Engineer: A glutamate on a loop, beside a cluster of aromatic side chains, marks this site on a DUF5335 family protein from Acidobacteriota. The target sequence, possibly a single domain, is: MTQTGKRHSWSTFLKFFSQQYQGRKTRIGVFEDGNDYWLESGLPLTGIDIDTHSDEPEVEIILGSFTHRVVNVRSITIHFSQSGEEDGIDVTSFDGKNTILRFEDV

The starting binder is a nanobody, numbered sequentially along its chain: QVQLVESGGGLVQAEGSLRLSCLVSGDGVELLLVGWYRQAPGKQREFVARIFLETDIDYADSVRGRFTISKDNSKKTLYLQMGSLQPEDTAVYYCRLFQGRVYWGQGTQVTVSS

This is the structural model for those sequences.
């Protein structure tokens, strides 16, 4: 997956992804420098937006009242379950952080 | 408004080939995330292949090297070239489009005889 690929297509896809999975329970974590931790769990997906007005896009992940912003985005990857359905998003930034959003089993 | 219609299924001998097509219709449709899934009788539907955007292609391990997914954006058509077919590939094959919501076709039967 290219880091900035087709920014227009990512914006369109993330809008569709957010609409399809609105309210789905999620967990979100950040993985950096060998340190892994989950920030939040059990939160409903509200939306994922990408700001493409700069050379390096920013991604905002909104989970109910919780908001997480990833700056200097290098790449975005769709995560797929073993059954082949979308179950999350990975956002990698140039500073080496990997932000992971996953749907929880309900 | 959005419709997916699969075609190209049928009966084929083992080691044979088939090419499936999925025509996607509807205003403003883009083939951003499209794929093929299959369901054999008594089994859960399983992933076969998908394309995300233009170049992000993935396959189930069971079909890798034998099946090829492709698309034609101008014709709004998704394809699955199936080679070296085996009886265990027998299933109803469905195309799937993710655009605002998930859309499924009605499926096309593929039967591989020994």
């Amino acid at each position: 997956m290219t880091q900035t690929g087709k920014r227009h297509s990512w914006s369109t896809f993330l809008k569709f992804f957010s609409q399809q999975y609105q309210g789905r329970k999620t967990r979100i974590g950040v993985f950096e420098d060998g340190n892994d931790y989950w920030l939040e769990s059990g939160l409903p997906l509200t939306g994922i937006d990408i700001d493409t007005h700069s050379d390096e896009p920013e991604v905002e992940i909104i989970l109910g009242s919780f908001t997480h912003r990833v700056v200097n985005v290098r790449s975005i990857t769709i995560h797929f379950s073993q059954s082949g359905e979308e179950d999350g998003i990975d956002v990698t930034s140039f500073d080496g952080k990997n932000t992971i959003l996953r749907f929880e089993d309900v | 408004q959005v419709q997916l219609v699969e075609s190209g299924g049928g009966l084929v001998q083992a080691e044979g080939s088939l090419r499936l097509s999925c025509l996607v219709s509807g205003d403003g449709v883009e083939l951003l995330l499209v794929g093929w899934y299959r369901q054999a009788p008594g089994k859960q539907r399983e992933f076969v292949a998908r394309i995300f955007l233009e170049t992000d292609i993935d396959y189930a391990d069971s079909v890798r090297g034998r099946f090829t997914i492709s698309k034609d954006n101008s014709k709004k058509t998704l394809y699955l070239q199936m080679g070296s077919l085996q009886p265990e590939d027998t299933a109803v094959y469905y195309c799937r489009l993710f655009q605002g919501r998930v859309y499924w076709g009605q499926g096309t039967q593929v039967t591989v005889s020994s």

Analyst: That glutamate is the target's E86, and its aromatic neighbours include W10, F13, F16 and F17 in a helical region and F80 on a strand. All structures and binding outcomes here are computed predictions, not measurements.

Engineer: The first variant combines L33K and F52L. The binder's L33, in CDR1, touches the target's F13, F80 and E86, while its F52, in CDR2, touches W10, F13 and I78. Should I worry?

Analyst: Yes, binding is predicted to worsen, and no reliable pose emerges. A charge among aromatics or the loss of a ring could each hurt, but the two effects can't be separated.

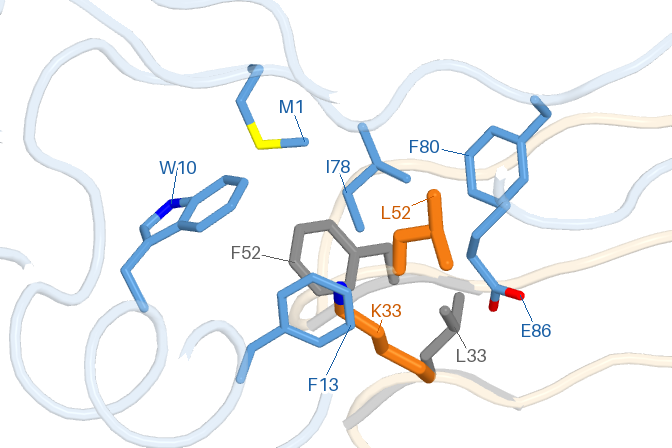
L33K and F52L, overlaid on the earlier pose near target W10, F13 and F80, with old side chains gray, new ones orange and target residues blue. In every panel, a dashed line is a polar contact in that particular model; the text counts only contacts that most of the models share.

Engineer: Would L33F alone, replacing that leucine against target F13, F80 and E86, raise or lower predicted binding?

Analyst: Lower it, most likely. The modelled pose becomes uncertain. Phenylalanine keeps the hydrophobic character, so its bulk or shape may be the problem.

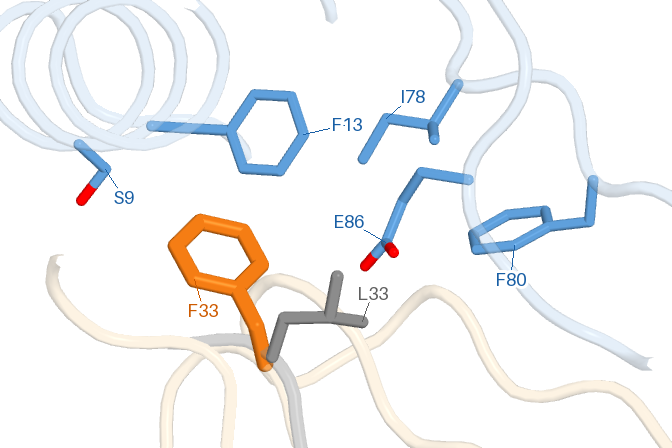
L33F beside target F13, F80 and E86.

Engineer: The binder's R50, in CDR2, rests against target F80. Is R50K enhancing, neutral or detrimental?

Analyst: Detrimental, by prediction, with no dependable pose. Lysine preserves the charge, which suggests that arginine's reach or flat guanidinium group matters against the ring.

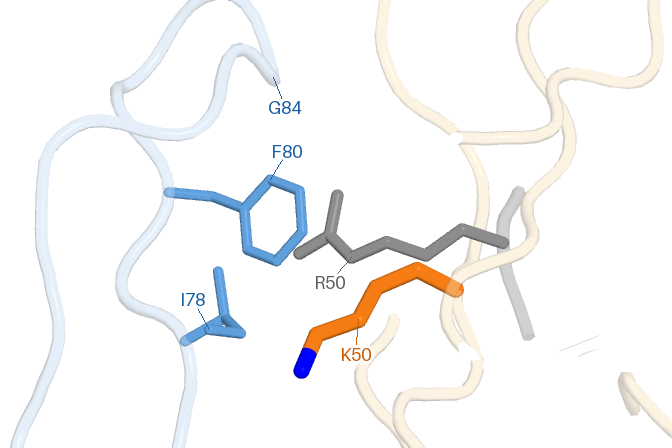
R50K near target I78 and F80.

Engineer: R101, in the binder's CDR3, only grazes target Q20. Could R101G wreck predicted binding?

Analyst: No, it is predicted to enhance it greatly, and this becomes the running best. Glycine also just grazes Q20. The binder's L32 trades target T12 for F13, and its L33 loses F13 and E86. Those contacts don't explain the gain, though glycine may let the loop settle more comfortably.

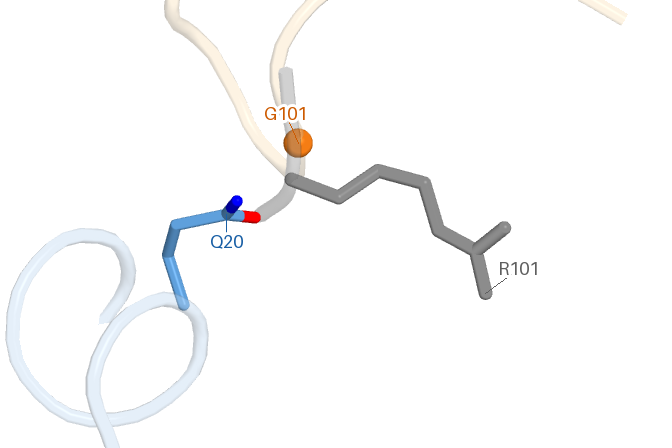
R101G beside target Q20.

Engineer: With R101G carried forward, which way is R96H expected to move binding? That CDR3 arginine forms a salt bridge with target E86.

Analyst: Sharply down, in the prediction, leaving no convincing pose. Histidine is shorter and mostly uncharged, so it probably cannot maintain the bridge.

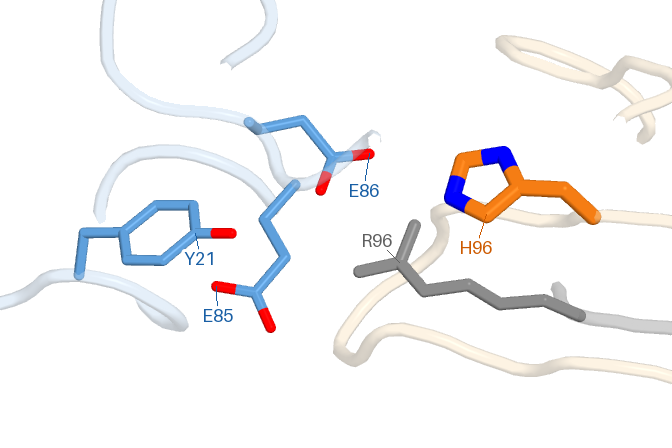
R96H near target E85 and E86.

Engineer: How would you classify F52R with F98V? The binder's F52 meets target W10, F13 and I78, and its F98, in CDR3, meets F13, F16, F17, Q20, Y21 and E86.

Analyst: Strongly detrimental, as modelled, with no settled pose. Both rings leave a largely hydrophobic surface at once, so neither substitution can take the blame alone.

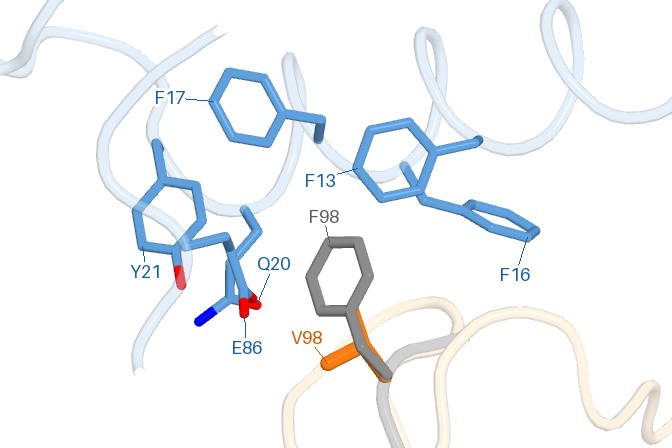
F98V, overlaid on the earlier pose among target F13, F16, F17 and Y21.

Engineer: The binder's L32, in CDR1, lies against target F13 and F16. Is L32H a concern?

Analyst: Yes, predicted binding is far worse, and the placement is unreliable. A polar imidazole probably suits those phenylalanines less than leucine does.

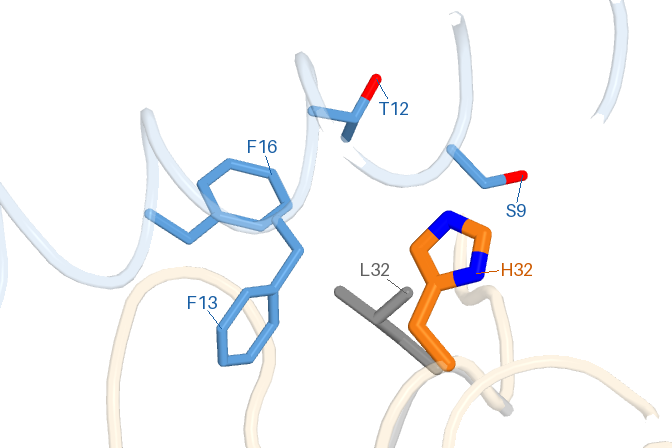
L32H near target F13 and F16.

Engineer: Back at the arginine on target F80, would R50N raise or lower predicted binding?

Analyst: It is expected to lower it, by a lot. Asparagine hardly reaches F80. Together with the lysine result, this suggests the position needs both arginine's length and its flat end.

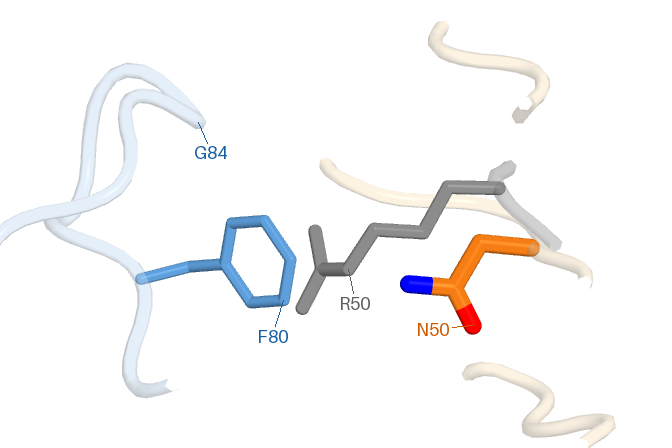
R50N near target F80 and G84.

Engineer: In the running best, the binder's L33 contacts only target F80. How does L33F rate in this setting?

Analyst: Strongly detrimental in the prediction, again without a trustworthy pose. The ring fares poorly in both backgrounds, consistent with a space sized for leucine.

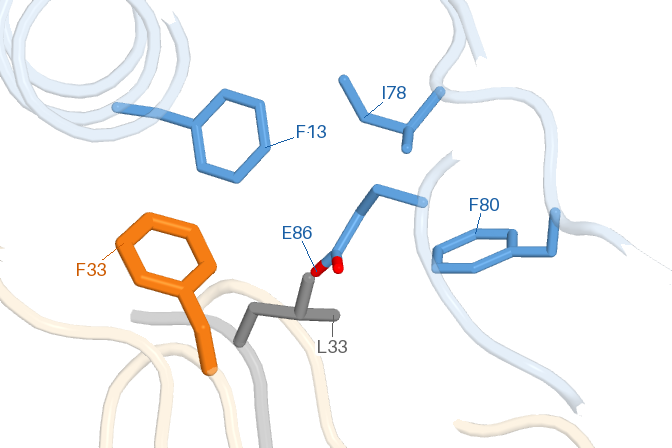
L33F among target F13, I78 and F80.

Engineer: The binder's L53, in CDR2, touches target S9. Should L53F worry me?

Analyst: No, it seems to leave predicted binding about the same. The ring keeps S9 and adds W10, while the binder's L33 regains E86. Extra contact brings no clear benefit here, and the running best keeps leucine.

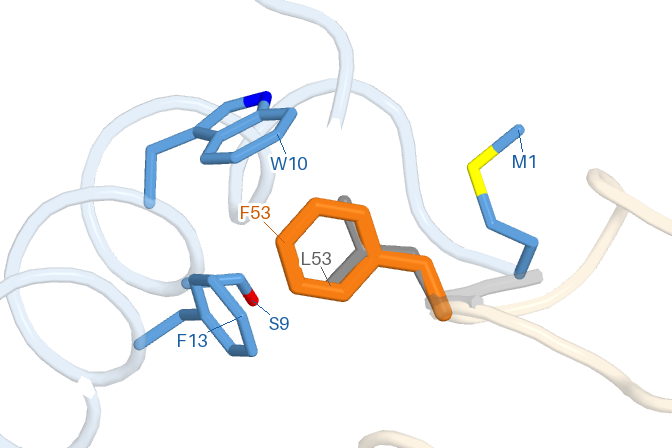
L53F beside target S9 and W10.

Engineer: What about R96Q with V102I, up or down? In the binder's CDR3, R96 pairs with target E86 and V102 sits against Q20.

Analyst: Far down, the prediction says. Q96 holds no steady contact, and I102 only brushes E86. The binder's L32 and L33 gain contacts, but its framework Y37 and F47 stop packing against target G84, and its F52 loses W10. The missing salt bridge is a plausible cause, though this pair doesn't isolate it.

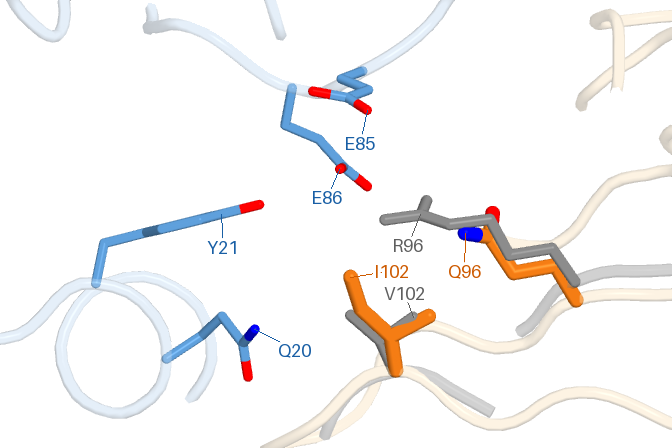
V102I and R96Q near target Q20, Y21 and E86.

Engineer: Classify R96L alone, at that same bridge to target E86.

Analyst: Predicted to be strongly detrimental, with no credible pose. Histidine, glutamine and leucine all lack a dependable positive charge, which points to the ion pair as an anchor.

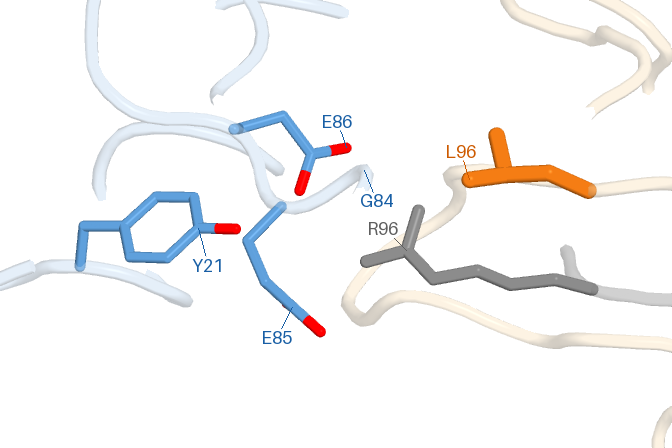
R96L near target E85 and E86.

Engineer: Is F98T risky? It replaces the ring that spans target F13, F16, F17, Q20, Y21 and E86.

Analyst: Yes, binding is expected to worsen greatly, and the pose is unresolved. Small, polar threonine probably cannot fill that aromatic hollow.

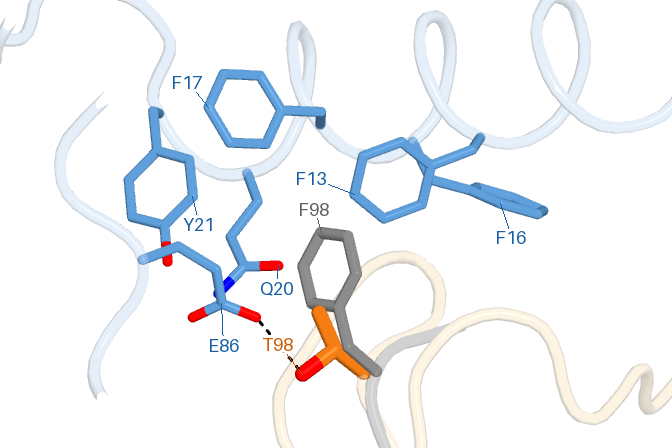
F98T among target F13, F16, F17 and Y21.

Engineer: The binder's G101 just skims target Q20. Would G101E raise or lower modelled binding?

Analyst: Lower it steeply, by prediction, with no firm pose. Long side chains of either charge now trail glycine, so room or backbone freedom seems more important than charge.

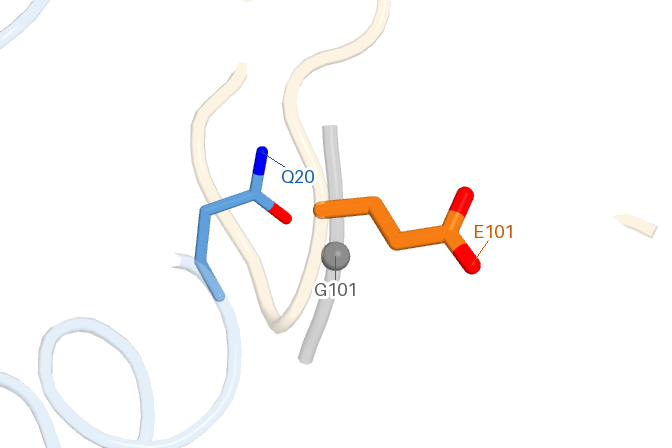
G101E beside target Q20.

Engineer: Classify T55D with F98R. The binder's T55, in CDR2, has no steady contact, while its F98 sits in the target's aromatic cluster.

Analyst: Strongly detrimental, as computed. D55 finds no steady partner. R98 touches target F16, Q20 and Y21 and pairs with E86, but loses F13 and F17 and approaches the like-charged R24. The binder's R96 gains a bridge to E85, and its L33 touches E86. The new ion pairs probably cannot repay the lost aromatic packing, though D55's share is unknown.

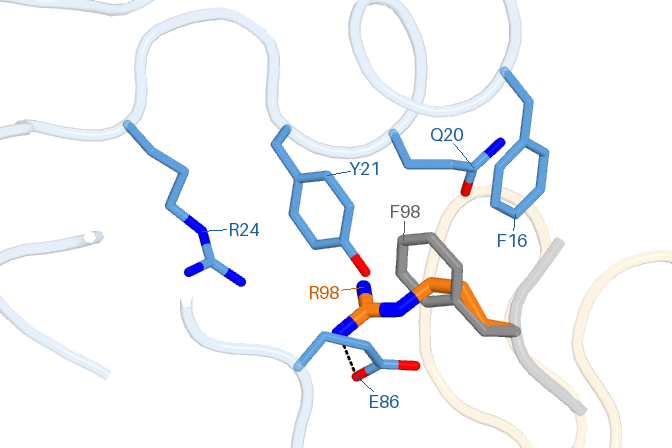
F98R near target Y21, R24 and E86, with the old binder overlaid on the new pose.

Engineer: Should I worry about V102I by itself, where the valine lies against target Q20?

Analyst: No, it is predicted to enhance binding and becomes the running best. Isoleucine keeps Q20, and the binder's L33 regains E86. The extra carbon may make a snugger fit. This also implicates R96Q in the earlier pair's decline.

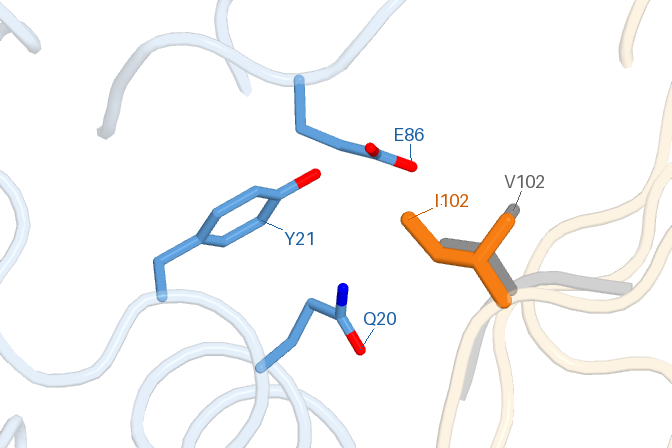
V102I near target Q20, Y21 and E86.

Engineer: Keeping R101G and V102I, would T55D with G100A raise or lower predicted binding? The binder's T55 has no steady partner, and its G100, in CDR3, scarcely meets target F16.

Analyst: It is expected to raise it, giving a new running best. D55 now forms a salt bridge with target K6, and A100 packs against F16. Either could help, and neither is tested alone.

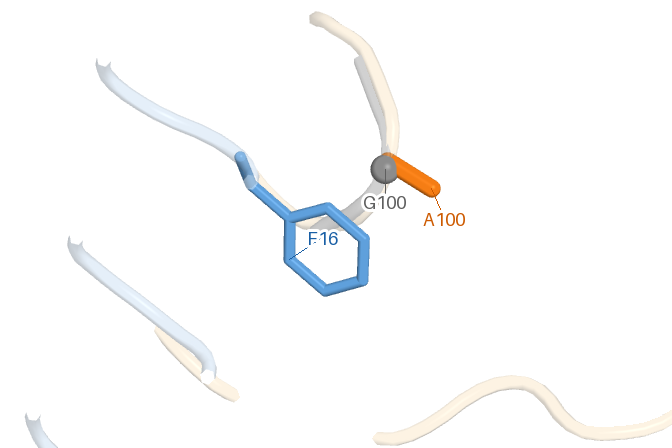
G100A beside target F16.

Engineer: Which design is best overall?

Analyst: That one, carrying T55D, G100A, R101G and V102I. It has a confidently modelled interface and is predicted to bind far better than the start. Its sequence is: QVQLVESGGGLVQAEGSLRLSCLVSGDGVELLLVGWYRQAPGKQREFVARIFLEDDIDYADSVRGRFTISKDNSKKTLYLQMGSLQPEDTAVYYCRLFQAGIYWGQGTQVTVSS

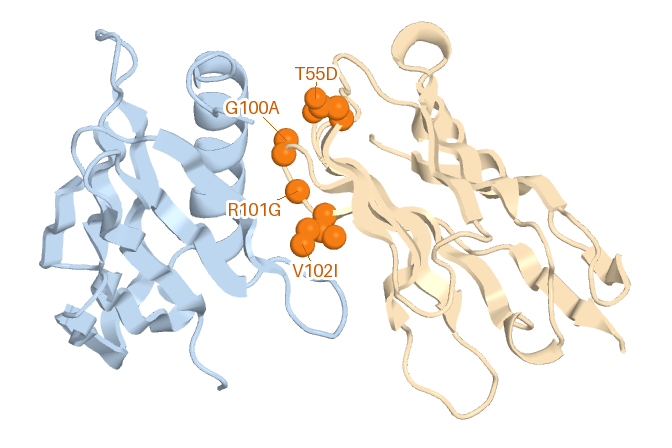
The final complex, with the target pale blue, the binder pale orange and side chains that differ from the start as orange spheres.

Engineer: So what does this target want from a binder?

Analyst: The predictions favor hydrophobic packing on its aromatic patch, anchored by the binder's R96 pairing with target E86. They favor phenylalanine at binder position 98 against F13 and F17, leucines at 32 and 33, and arginine at 50 against F80. The binder's F52 covers W10, F13 and I78, although it is never changed alone.

Around that core, they favor glycine at 101, isoleucine at 102, and aspartate at 55 together with alanine at 100. Position 53 accepts leucine or phenylalanine. They argue against removing the charge at 96, replacing the ring at 98 with a small or charged residue, putting histidine at 32, enlarging 33, shortening 50, or placing a long charged side chain at 101.